# Substitutions in an antibody Fv against a transglycosylase SLT domain

The target is a transglycosylase SLT domain-containing protein from Chloroflexota.

Target sequence: MIDQVFGAYAPAAKRIATCESSMNPKARNTISIGGSHAEGLFQILYPSTWKGTSQASQSPYNASANIKAAHDIFVRDGHSWREWACQP

Starting Fv, numbered sequentially along each chain: VH: QVQLVQSGAEVKKPGSSVKVSCKASGGSINDFTIHWVRQAPGQGLEWMGIIAPALEIAYYNQRFKGRVTITADESTSTAYMELSSLRSEDTAVYYCARIPPTGYMNFYLDVWGQGTLVTVSS VL: DIVMTQTPLSLSVTPGQPASISCRSSQSLLKTDGRNRLHWYLQKPGQSPQLLIYEASNRFSGVPDRFSGSGSGTDFTLKISRVEAEDVGVYYCMQSRGAPYTFGQGTKLEIK

This is the structural model for those sequences.
């Protein structure tokens, strides 16, 4: 799934998911940031950052959706991981 | 209570491969992640990689890349670690361990297997 | 990789006396959730590692209250208020803030 979405960037994406959530698609950060919480495999802020992705209507706990949303953010940032605390 | 039970000790020749099993009982392996950690005789602990069985996604410590493969079989609730191109310095006890599935987010290894000694000698 | 440095690497303690083990990381282990990704394990002779303390200061279920953990960020301490014979083994800190996860070198605790 990560391989299909991230292609050549899949090793970096897997490292980020390991660091951010220990590969847990149901992970939730209990700390609120502007009314949002980091959620899912890639710890994407929900609803704030999430709603701007192609997956806005999906649950951030759906692993496929979270991977695709992470890819959206990575691509819009110019193939950059700068929005994640964990780095490749 | 979840328990992780590993396969028995192995003696291998340099250049061969070993596949160590880790069976989860008292829970489904799909509910948590399995990590592999090794310990050479008289040495410390070294993390080898992780598998999320439910996602079929594995990530490996780069120092082992190309030589380690971690897999899982959901039907038998068993994870596997295969290390290829064995060398004498791969002689170690190999442990599996899990991150518990409960709560919001966990990053600690709470249950460990009993360990599997792999001896690589000419 | 995040480097974990333990001190001392060995200590010999009279039963009933306190012991203190330091763990230092090359990067902060504190994440935005306020939780430190630092955990302490004990490996008793001939056994698998067992979890003592998770997230710097939380005792795992069944761990005696003579064990305590403290610290945040890059400097962490494990304390045993009164060492008992059953506490013999090697103590490891582990970080799970970054991948790969890494361990300190270990601290061997002996009774003298």
């Amino acid at each position: 799934m990560i391989d299909q979405v991230f292609g050549a960037y899949a090793p970096a994406a897997k490292r980020i998911a390991t660091c951010e959530s220990s590969m847990n698609p149901k992970a939730r950060n209990t700390i609120s940031i502007g009314g949002s919480h980091a959620e899912g495999l890639f710890q994407i802020l929900y609803p704030s950052t999430w709603k701007g992705t192609s997956q806005a209507s999906q649950s951030p706990y759906n692993a496929s959706a979270n991977i695709k949303a992470a890819h959206d953010i990575f691509v819009r940032d110019g193939h950059s991981w700068r929005e994640w605390a964990c780095q490749p | 209570q979840v328990q992780l039970v590993q396969s028995g000790a192995e003696v291998k020749k340099p250049g061969s491969s070993v596949k160590v099993s880790c069976k989860a009982s008292g829970g489904s392996i799909n509910d948590f992640t399995i990590h592999w950690v090794r310990q050479a005789p008289g040495q410390g602990l070294e993390w080898m990689g992780i598998i999320a069985p439910a996602l079929e996604i594995a990530y490996y410590n780069q120092r082992f890349k190309g030589r380690v493969t971690i897999t899982a079989d959901e039907s038998t609730s068993t994870a596997y670690m295969e290390l290829s191109s064995l060398r004498s310095e791969d002689t170690a006890v190999y442990y599996c361990a899990r991150i518990p599935p409960t709560g919001y987010m966990n990053f600690y290894l709470d249950v460990w297997g009993q360990g599997t000694l792999v001896t690589v000698s000419s | 990789d995040i480097v974990m440095t333990q001190t001392p690497l060995s200590l010999s303690v009279t039963p009933g006396q306190p012991a203190s083990i330091s763990c230092r990381s090359s990067q902060s282990l504190l994440k935005t959730d306020g939780r430190n990704r630092l955990h302490w394990y004990l490996q008793k002779p001939g056994q698998s590692p067992q979890l003592l303390i998770y997230e710097a200061s939380n005792r795992f279920s069944g761990v005696p209250d003579r064990f305590s953990g403290s610290g945040s960020g890059t400097d962490f301490t494990l304390k045993i208020s009164r060492v008992e014979a059953e506490d013999v083994g090697v103590y490891y800190c582990m970080q799970s803030r970054g991948a790969p996860y890494t361990f300190g070198q270990g601290t061997k605790l002996e009774i003298k």

The structures and binding effects described here, however plausible, are predictions rather than measurements.

## Step 1: VL K31R/S96F

VL K31, in CDR-L1, forms a salt bridge with target E20, while VL S96, in CDR-L3, has no lasting contact. Given these substitutions, the Fv is predicted to bind far worse, so the starting design remains the parent sequence, on which the next variant is built. No reliable binding mode emerges; perhaps the bulky phenylalanine distorts CDR-L3.

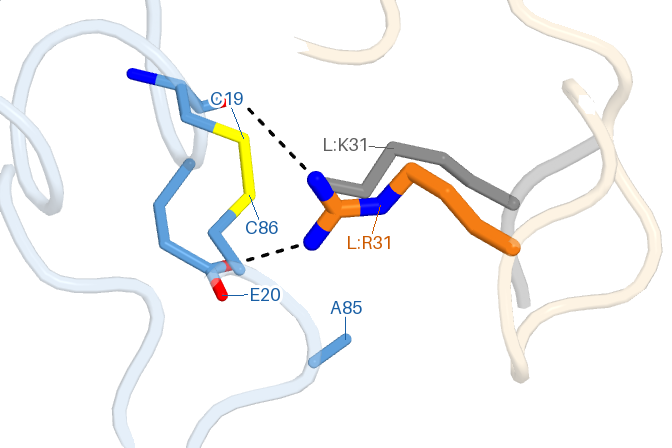
VL K31R near target C19, E20, A85 and C86, with the old side chain gray, the new one orange and target residues blue. Here and below, any dashes link polar atoms that lie close in one sampled model; the text follows the consensus of the predictions, so the two can differ.

## Step 2: VH I50G and VL R97A

VH I50, in CDR-H2, rests against target T18 and M23; VL R97 grazes target C19, A85 and C86. The prediction: a much worse binder, which is discarded. Its placement is uncertain, but glycine plausibly leaves a hole in the hydrophobic packing around target M23.

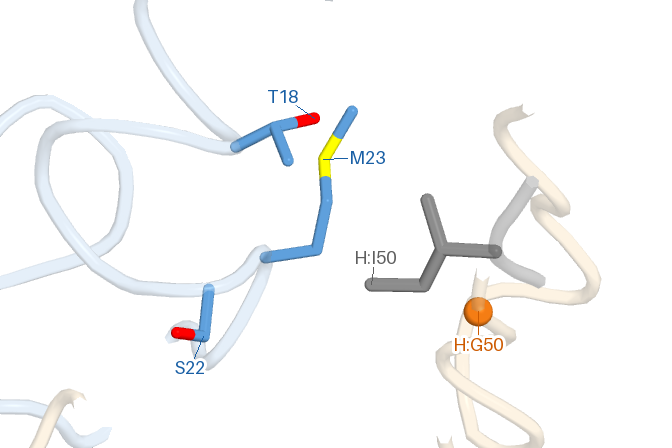
VH I50G with target T18, S22 and M23.

## Step 3: VH L55I/Y59K/I99L

VH L55 meets target P25, L41 and A63, VH Y59 lies against target K14 and R15, and VH I99 brushes target S22. The computed verdict is strongly unfavorable, and the parent sequence stands. No dependable complex is found. Lysine beside two positive target residues may be repelled.

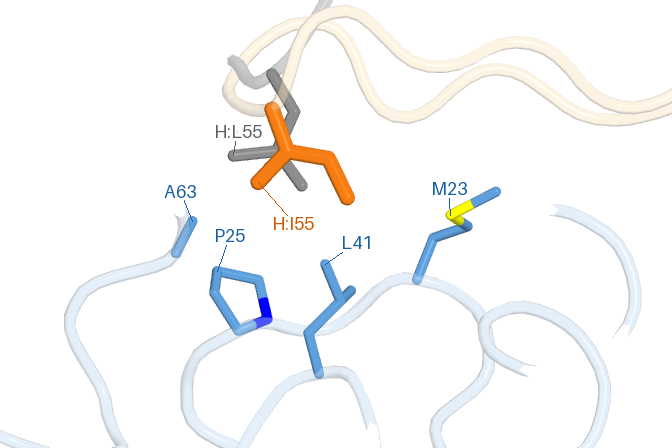
VH L55I, overlaid on the parent's pose, with target M23, P25, L41 and A63.

## Step 4: VH Y104R and VL A99P

VH Y104, in CDR-H3, contacts target T30. VL A99 touches target T18 and makes a backbone hydrogen bond to target R15. With both substitutions, the Fv is expected to bind better, and it becomes the parent sequence.

VL P99 keeps the hydrogen bond and fits against target R15, T18 and C19. VH R104 only skims target N24, and the salt bridge from VL K31 to target E20 disappears. Proline may add packing while stiffening CDR-L3, although its effect is not isolated.

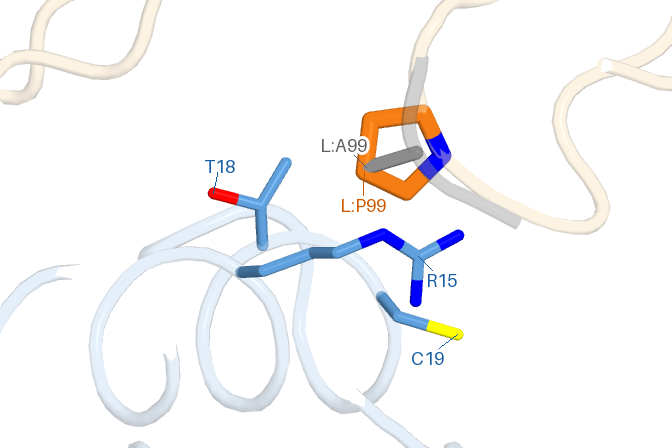
VL A99P with target R15, T18 and C19.

## Step 5: VH A58T/R104E and VL Y101E

The existing contacts are faint: VH A58 with target K14, VH R104 with target N24, and VL Y101 with target T18 and S22. The modelled result: a worse binder, not kept. VH E104 hydrogen-bonds to target T30, but VL E101 loses steady contact. Replacing an aromatic ring with a charge may cost more than the new bond returns.

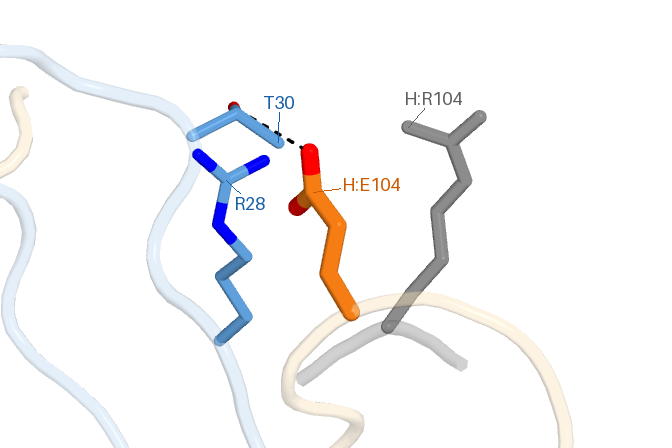
VH R104E with target R28 and T30.

## Step 6: VH R104S and VL P99D

VH R104 skims target N24, and VL P99 covers target R15, T18 and C19. For this pair, the predicted verdict is very unfavorable, leaving the parent sequence unchanged. The variant cannot be placed reliably. Aspartate may sacrifice the ring's packing and partly bury a charge.

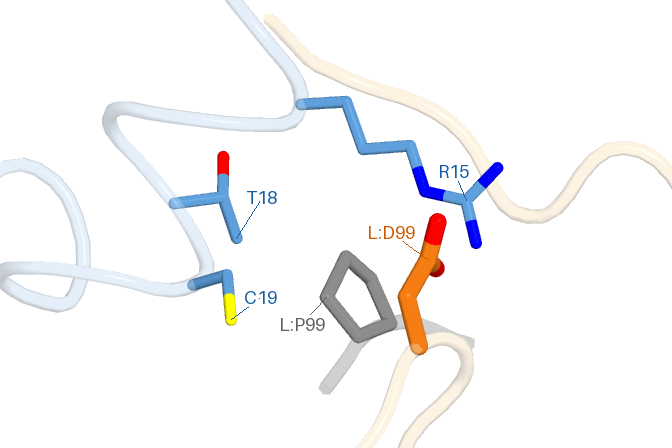
VL P99D with target R15, T18 and C19.

## Step 7: VH A52L/R104Y

VH A52 lightly touches target M23, as VH R104 does target N24. If both are replaced, the Fv is predicted to bind worse, so neither change stays. VH L52 reaches target P25, while VH L55 loses target P25 and L41. The larger residue may displace its neighbor, outweighing new VL hydrogen bonds to target S22 and N29.

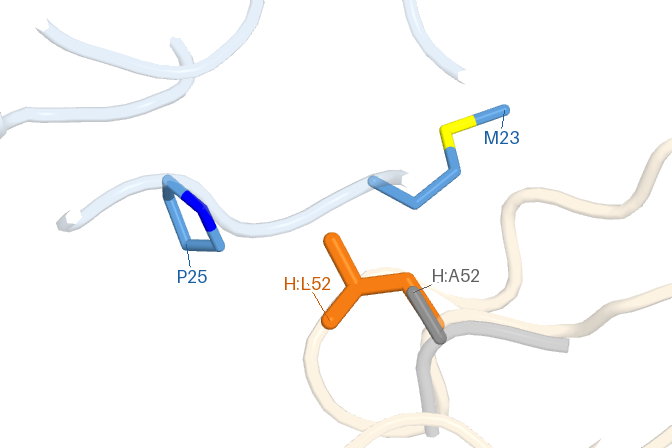
VH A52L with target M23 and P25.

## Step 8: VH I99L/R104Y

In CDR-H3, VH I99 and R104 just reach target S22 and N24, respectively. The expected outcome: a far worse binder, which is dropped. VH L99 still brushes target S22, VH Y104 rests on target T30, and VL Y101 gains a hydrogen bond to target S22. These contacts do not explain the loss.

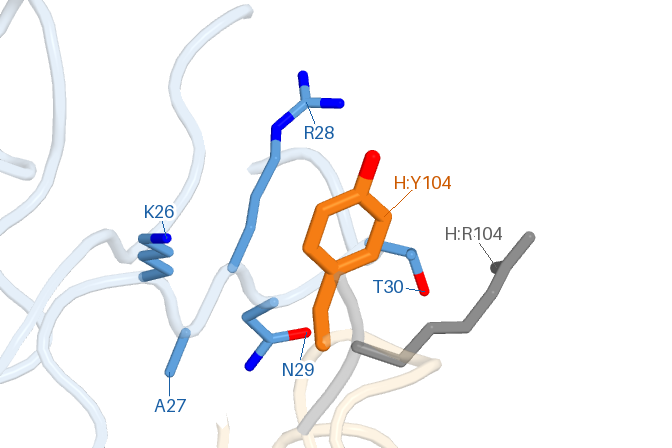
VH R104Y with target K26, A27, R28, N29 and T30.

## Step 9: VH L55E/I57R/A58M

VH L55 sits against target P25 and L41, VH I57 contacts target I2, K14 and M23, and VH A58 grazes target K14. Here the modelled verdict is strongly unfavorable, and the parent sequence is retained. No convincing pose emerges, plausibly because two charges now face a largely hydrophobic patch, where shedding their water is costly.

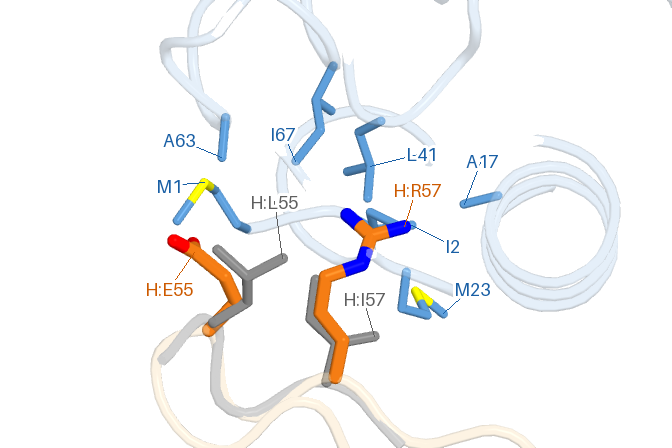
VH L55E/I57R, overlaid on the parent's pose, with target residues including I2, M23, L41 and A63.

## Step 10: VH R104E

VH R104 has only a glancing contact with target N24. With glutamate instead, the Fv is expected to bind about the same, and the parent sequence keeps arginine. VH E104 merely skims target N24 and R28. Tolerance of a charge reversal suggests that neither side chain contributes much here.

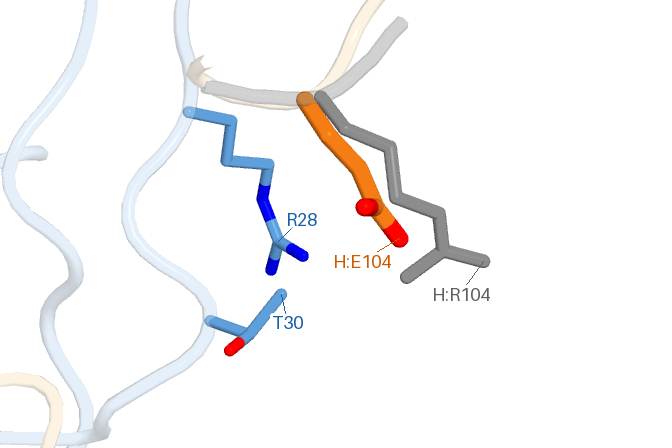
VH R104E with target R28 and T30.

## Step 11: VH A58W/F107Q

VH A58 grazes target K14, while VH F107, in CDR-H3, lies across target E20, S21 and S22. The prediction: a much worse binder, set aside. VH Q107 hydrogen-bonds to target S22 and the target C19 backbone, and VH W58 makes only marginal contacts. Polar bonds, which compete with water, may not repay the lost aromatic packing.

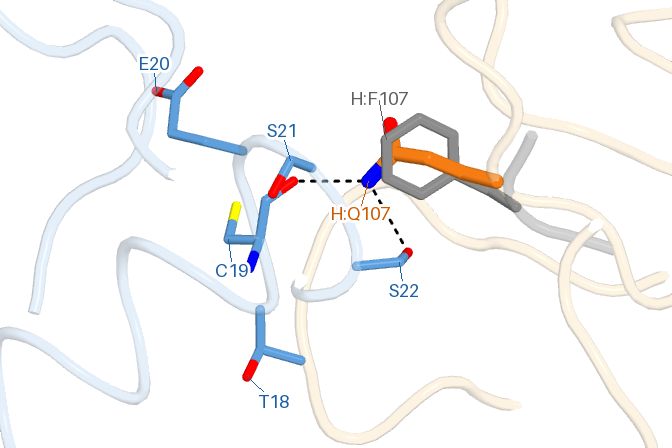
VH F107Q with target T18 through S22.

## Step 12: VH A52L/R104Y/F107G

VH A52 and R104 brush target M23 and N24, respectively, and VH F107 covers target E20 through S22. For this trio, the computed verdict is very unfavorable, and none is adopted. The binding mode is unresolved, though removing the phenyl ring probably leaves a cavity.

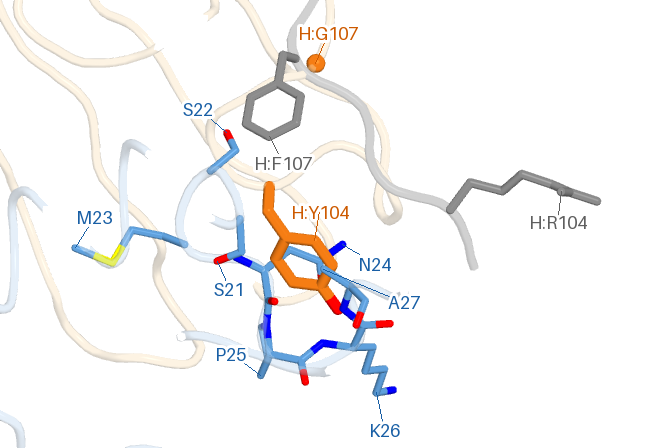
VH R104Y/F107G, overlaid on the parent's pose, with target S21 through A27.

## Step 13: VL D33T

VL D33, in CDR-L1, lightly touches target N29 and I31. Given threonine, the Fv is expected to bind worse, so aspartate stays. VL T33 settles against target I31, and VL R37 gains a hydrogen bond to the target C19 backbone. The added contacts leave the decline unexplained.

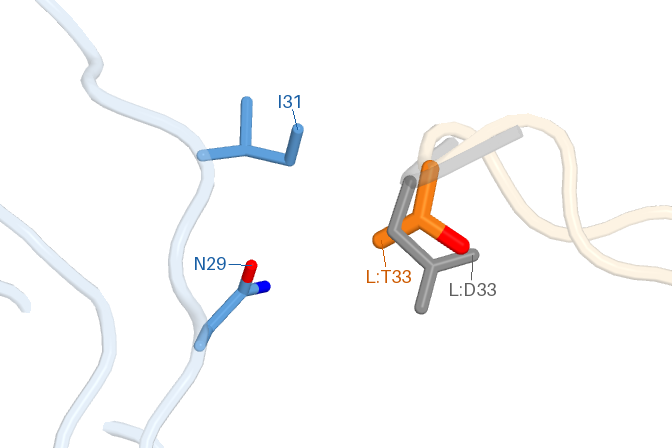
VL D33T with target N29 and I31.

## Step 14: VH I50F/L55D/F107R

VH I50 contacts target T18 and M23, VH L55 meets target P25 and L41, and VH F107 spans target E20 through S22. The computed result: a far worse binder, not carried forward. No trustworthy arrangement is found. Extra bulk at one packing site and charges at the other two could each be responsible.

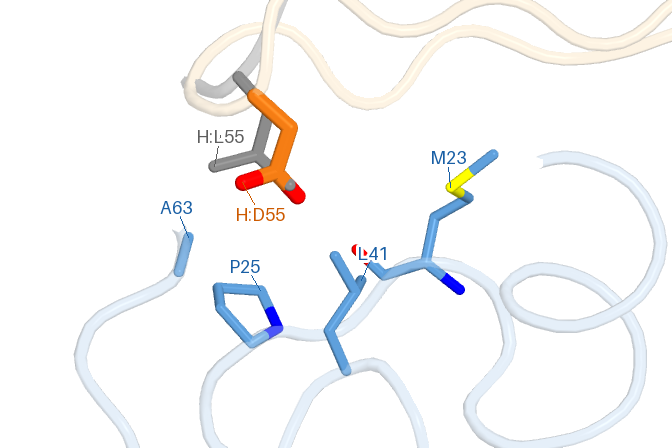
VH L55D, overlaid on the parent's pose, with target M23, P25, L41 and A63.

## Step 15: VH P101N/R104E and VL G98S

VH P101 has no persistent contact, VH R104 skims target N24, and VL G98 grazes target C19. Taking these together, the predicted verdict is favorable, and all three enter the parent sequence.

VH N101 now rests against target N24, and VL S98 hydrogen-bonds to target R15, while VH E104 stays peripheral. Since VH R104E alone appears neutral, the gain probably comes from one or both small polar residues, which reach polar target neighbors with little added bulk.

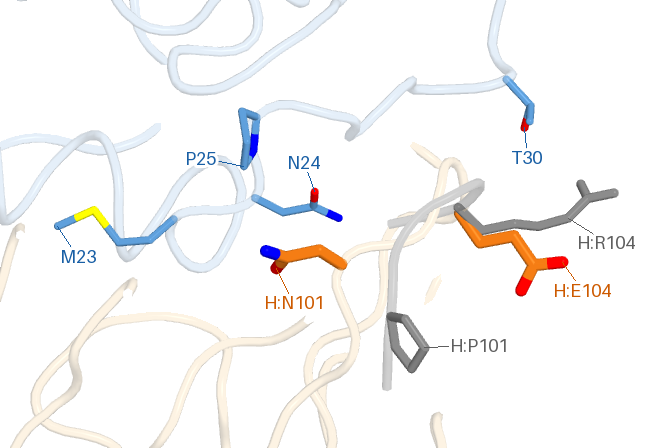
VH P101N/R104E with target M23, N24, P25 and T30.

## Step 16: VL R35K

VL R35, in CDR-L1, makes no sustained contact with the target. If it becomes lysine, the Fv is predicted to bind better, and the substitution joins the parent sequence. VL K35 makes no such contact either, and VH L55 loses its contact with target A63, so the interface offers no clear explanation.

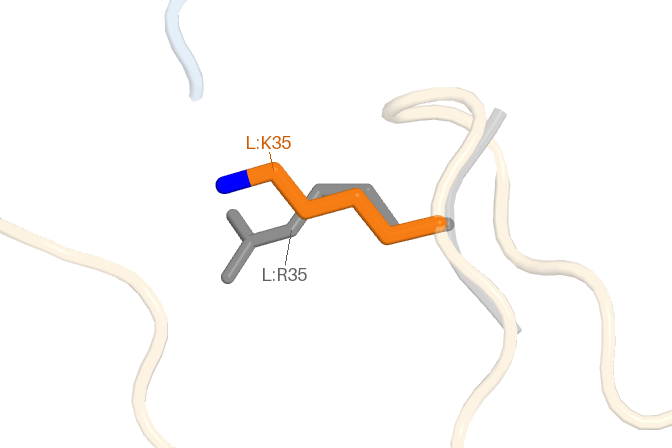
VL R35K, with no target residue close enough to draw.

## Step 17: VH E104L and VL P99A

VH E104 brushes target N24 and A27; VL P99 fits against target R15, T18 and C19. The prediction: a much worse binder, so the parent sequence stands.

VL A99 retains the backbone hydrogen bond to target R15 but loses the packing. VH L104 takes over a backbone bond to target R28 from VH G103, and VH T102 loses its bond to target N24. Both lost proline packing and a shifted CDR-H3 may contribute.

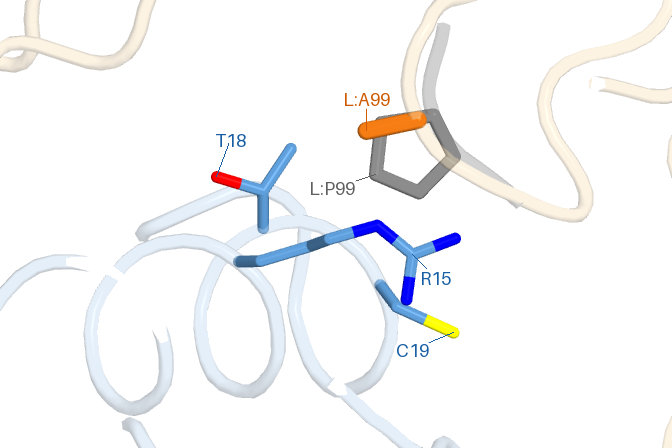
VL P99A with target R15, T18 and C19.

## Step 18: VH A58E/Y59Q/F107Q

VH A58 grazes target K14, VH Y59 lies along target K14 and R15, and VH F107 covers target E20 through S22. For this combination, the modelled verdict is unfavorable, and it is not kept.

VH E58 forms a salt bridge with target K14 but sits near the like-charged target D3. VH Q59 keeps its contacts and hydrogen-bonds to target T18, and VH Q107 bonds as in step 11. Again, polar gains may fall short of lost aromatic packing.

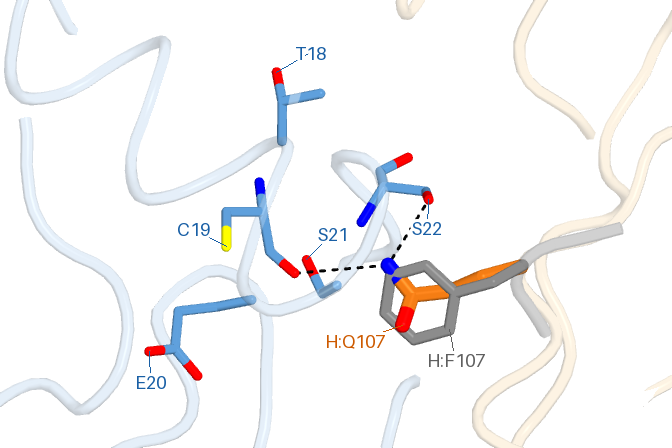
VH F107Q with target T18 through S22.

## The resulting design and what the target wants

The best design carries VH P101N/Y104E and VL R35K/G98S/A99P. It is predicted to bind far better than the start, with a confidently modelled interface.

Final sequence: VH: QVQLVQSGAEVKKPGSSVKVSCKASGGSINDFTIHWVRQAPGQGLEWMGIIAPALEIAYYNQRFKGRVTITADESTSTAYMELSSLRSEDTAVYYCARIPNTGEMNFYLDVWGQGTLVTVSS VL: DIVMTQTPLSLSVTPGQPASISCRSSQSLLKTDGKNRLHWYLQKPGQSPQLLIYEASNRFSGVPDRFSGSGSGTDFTLKISRVEAEDVGVYYCMQSRSPPYTFGQGTKLEIK

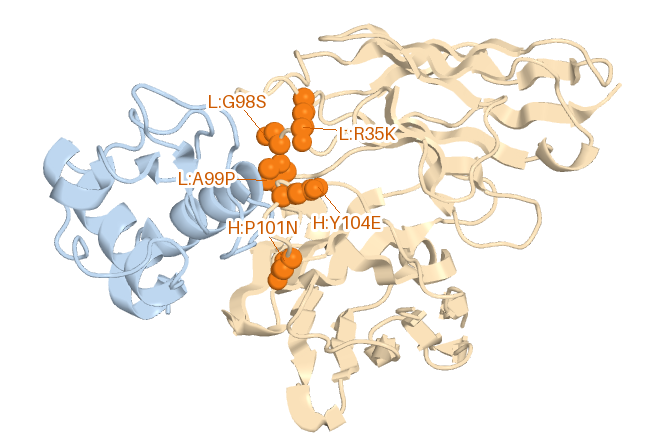
The whole final complex, with the target pale blue, the binder pale orange and side chains that differ from the start as orange spheres.

The predictions favor a hydrophobic CDR-H2: VH I50, a small A52 and I57 join VH T33 around target M23, while VH L55 meets target L41. They also favor designs keeping aromatic VH Y59 against target K14 and R15, and VH F107 across target E20 through S22.

Around this core, the preferred design sets VL P99 against target R15, T18 and C19, with small polar VL S98 and VH N101 at target R15 and N24, respectively. The CDR-H3 backbone hydrogen-bonds to target N24 and R28, and VH M105 lies against target A27, R28 and Q43. VH position 104 accepts either charge, while single substitutions favor VL D33 over threonine and VL K35 over arginine.

The predictions argue against putting charges or glycine at the hydrophobic packing sites, replacing VL P99, and trading aromatic rings for hydrogen bonds, although these lessons come from combined substitutions.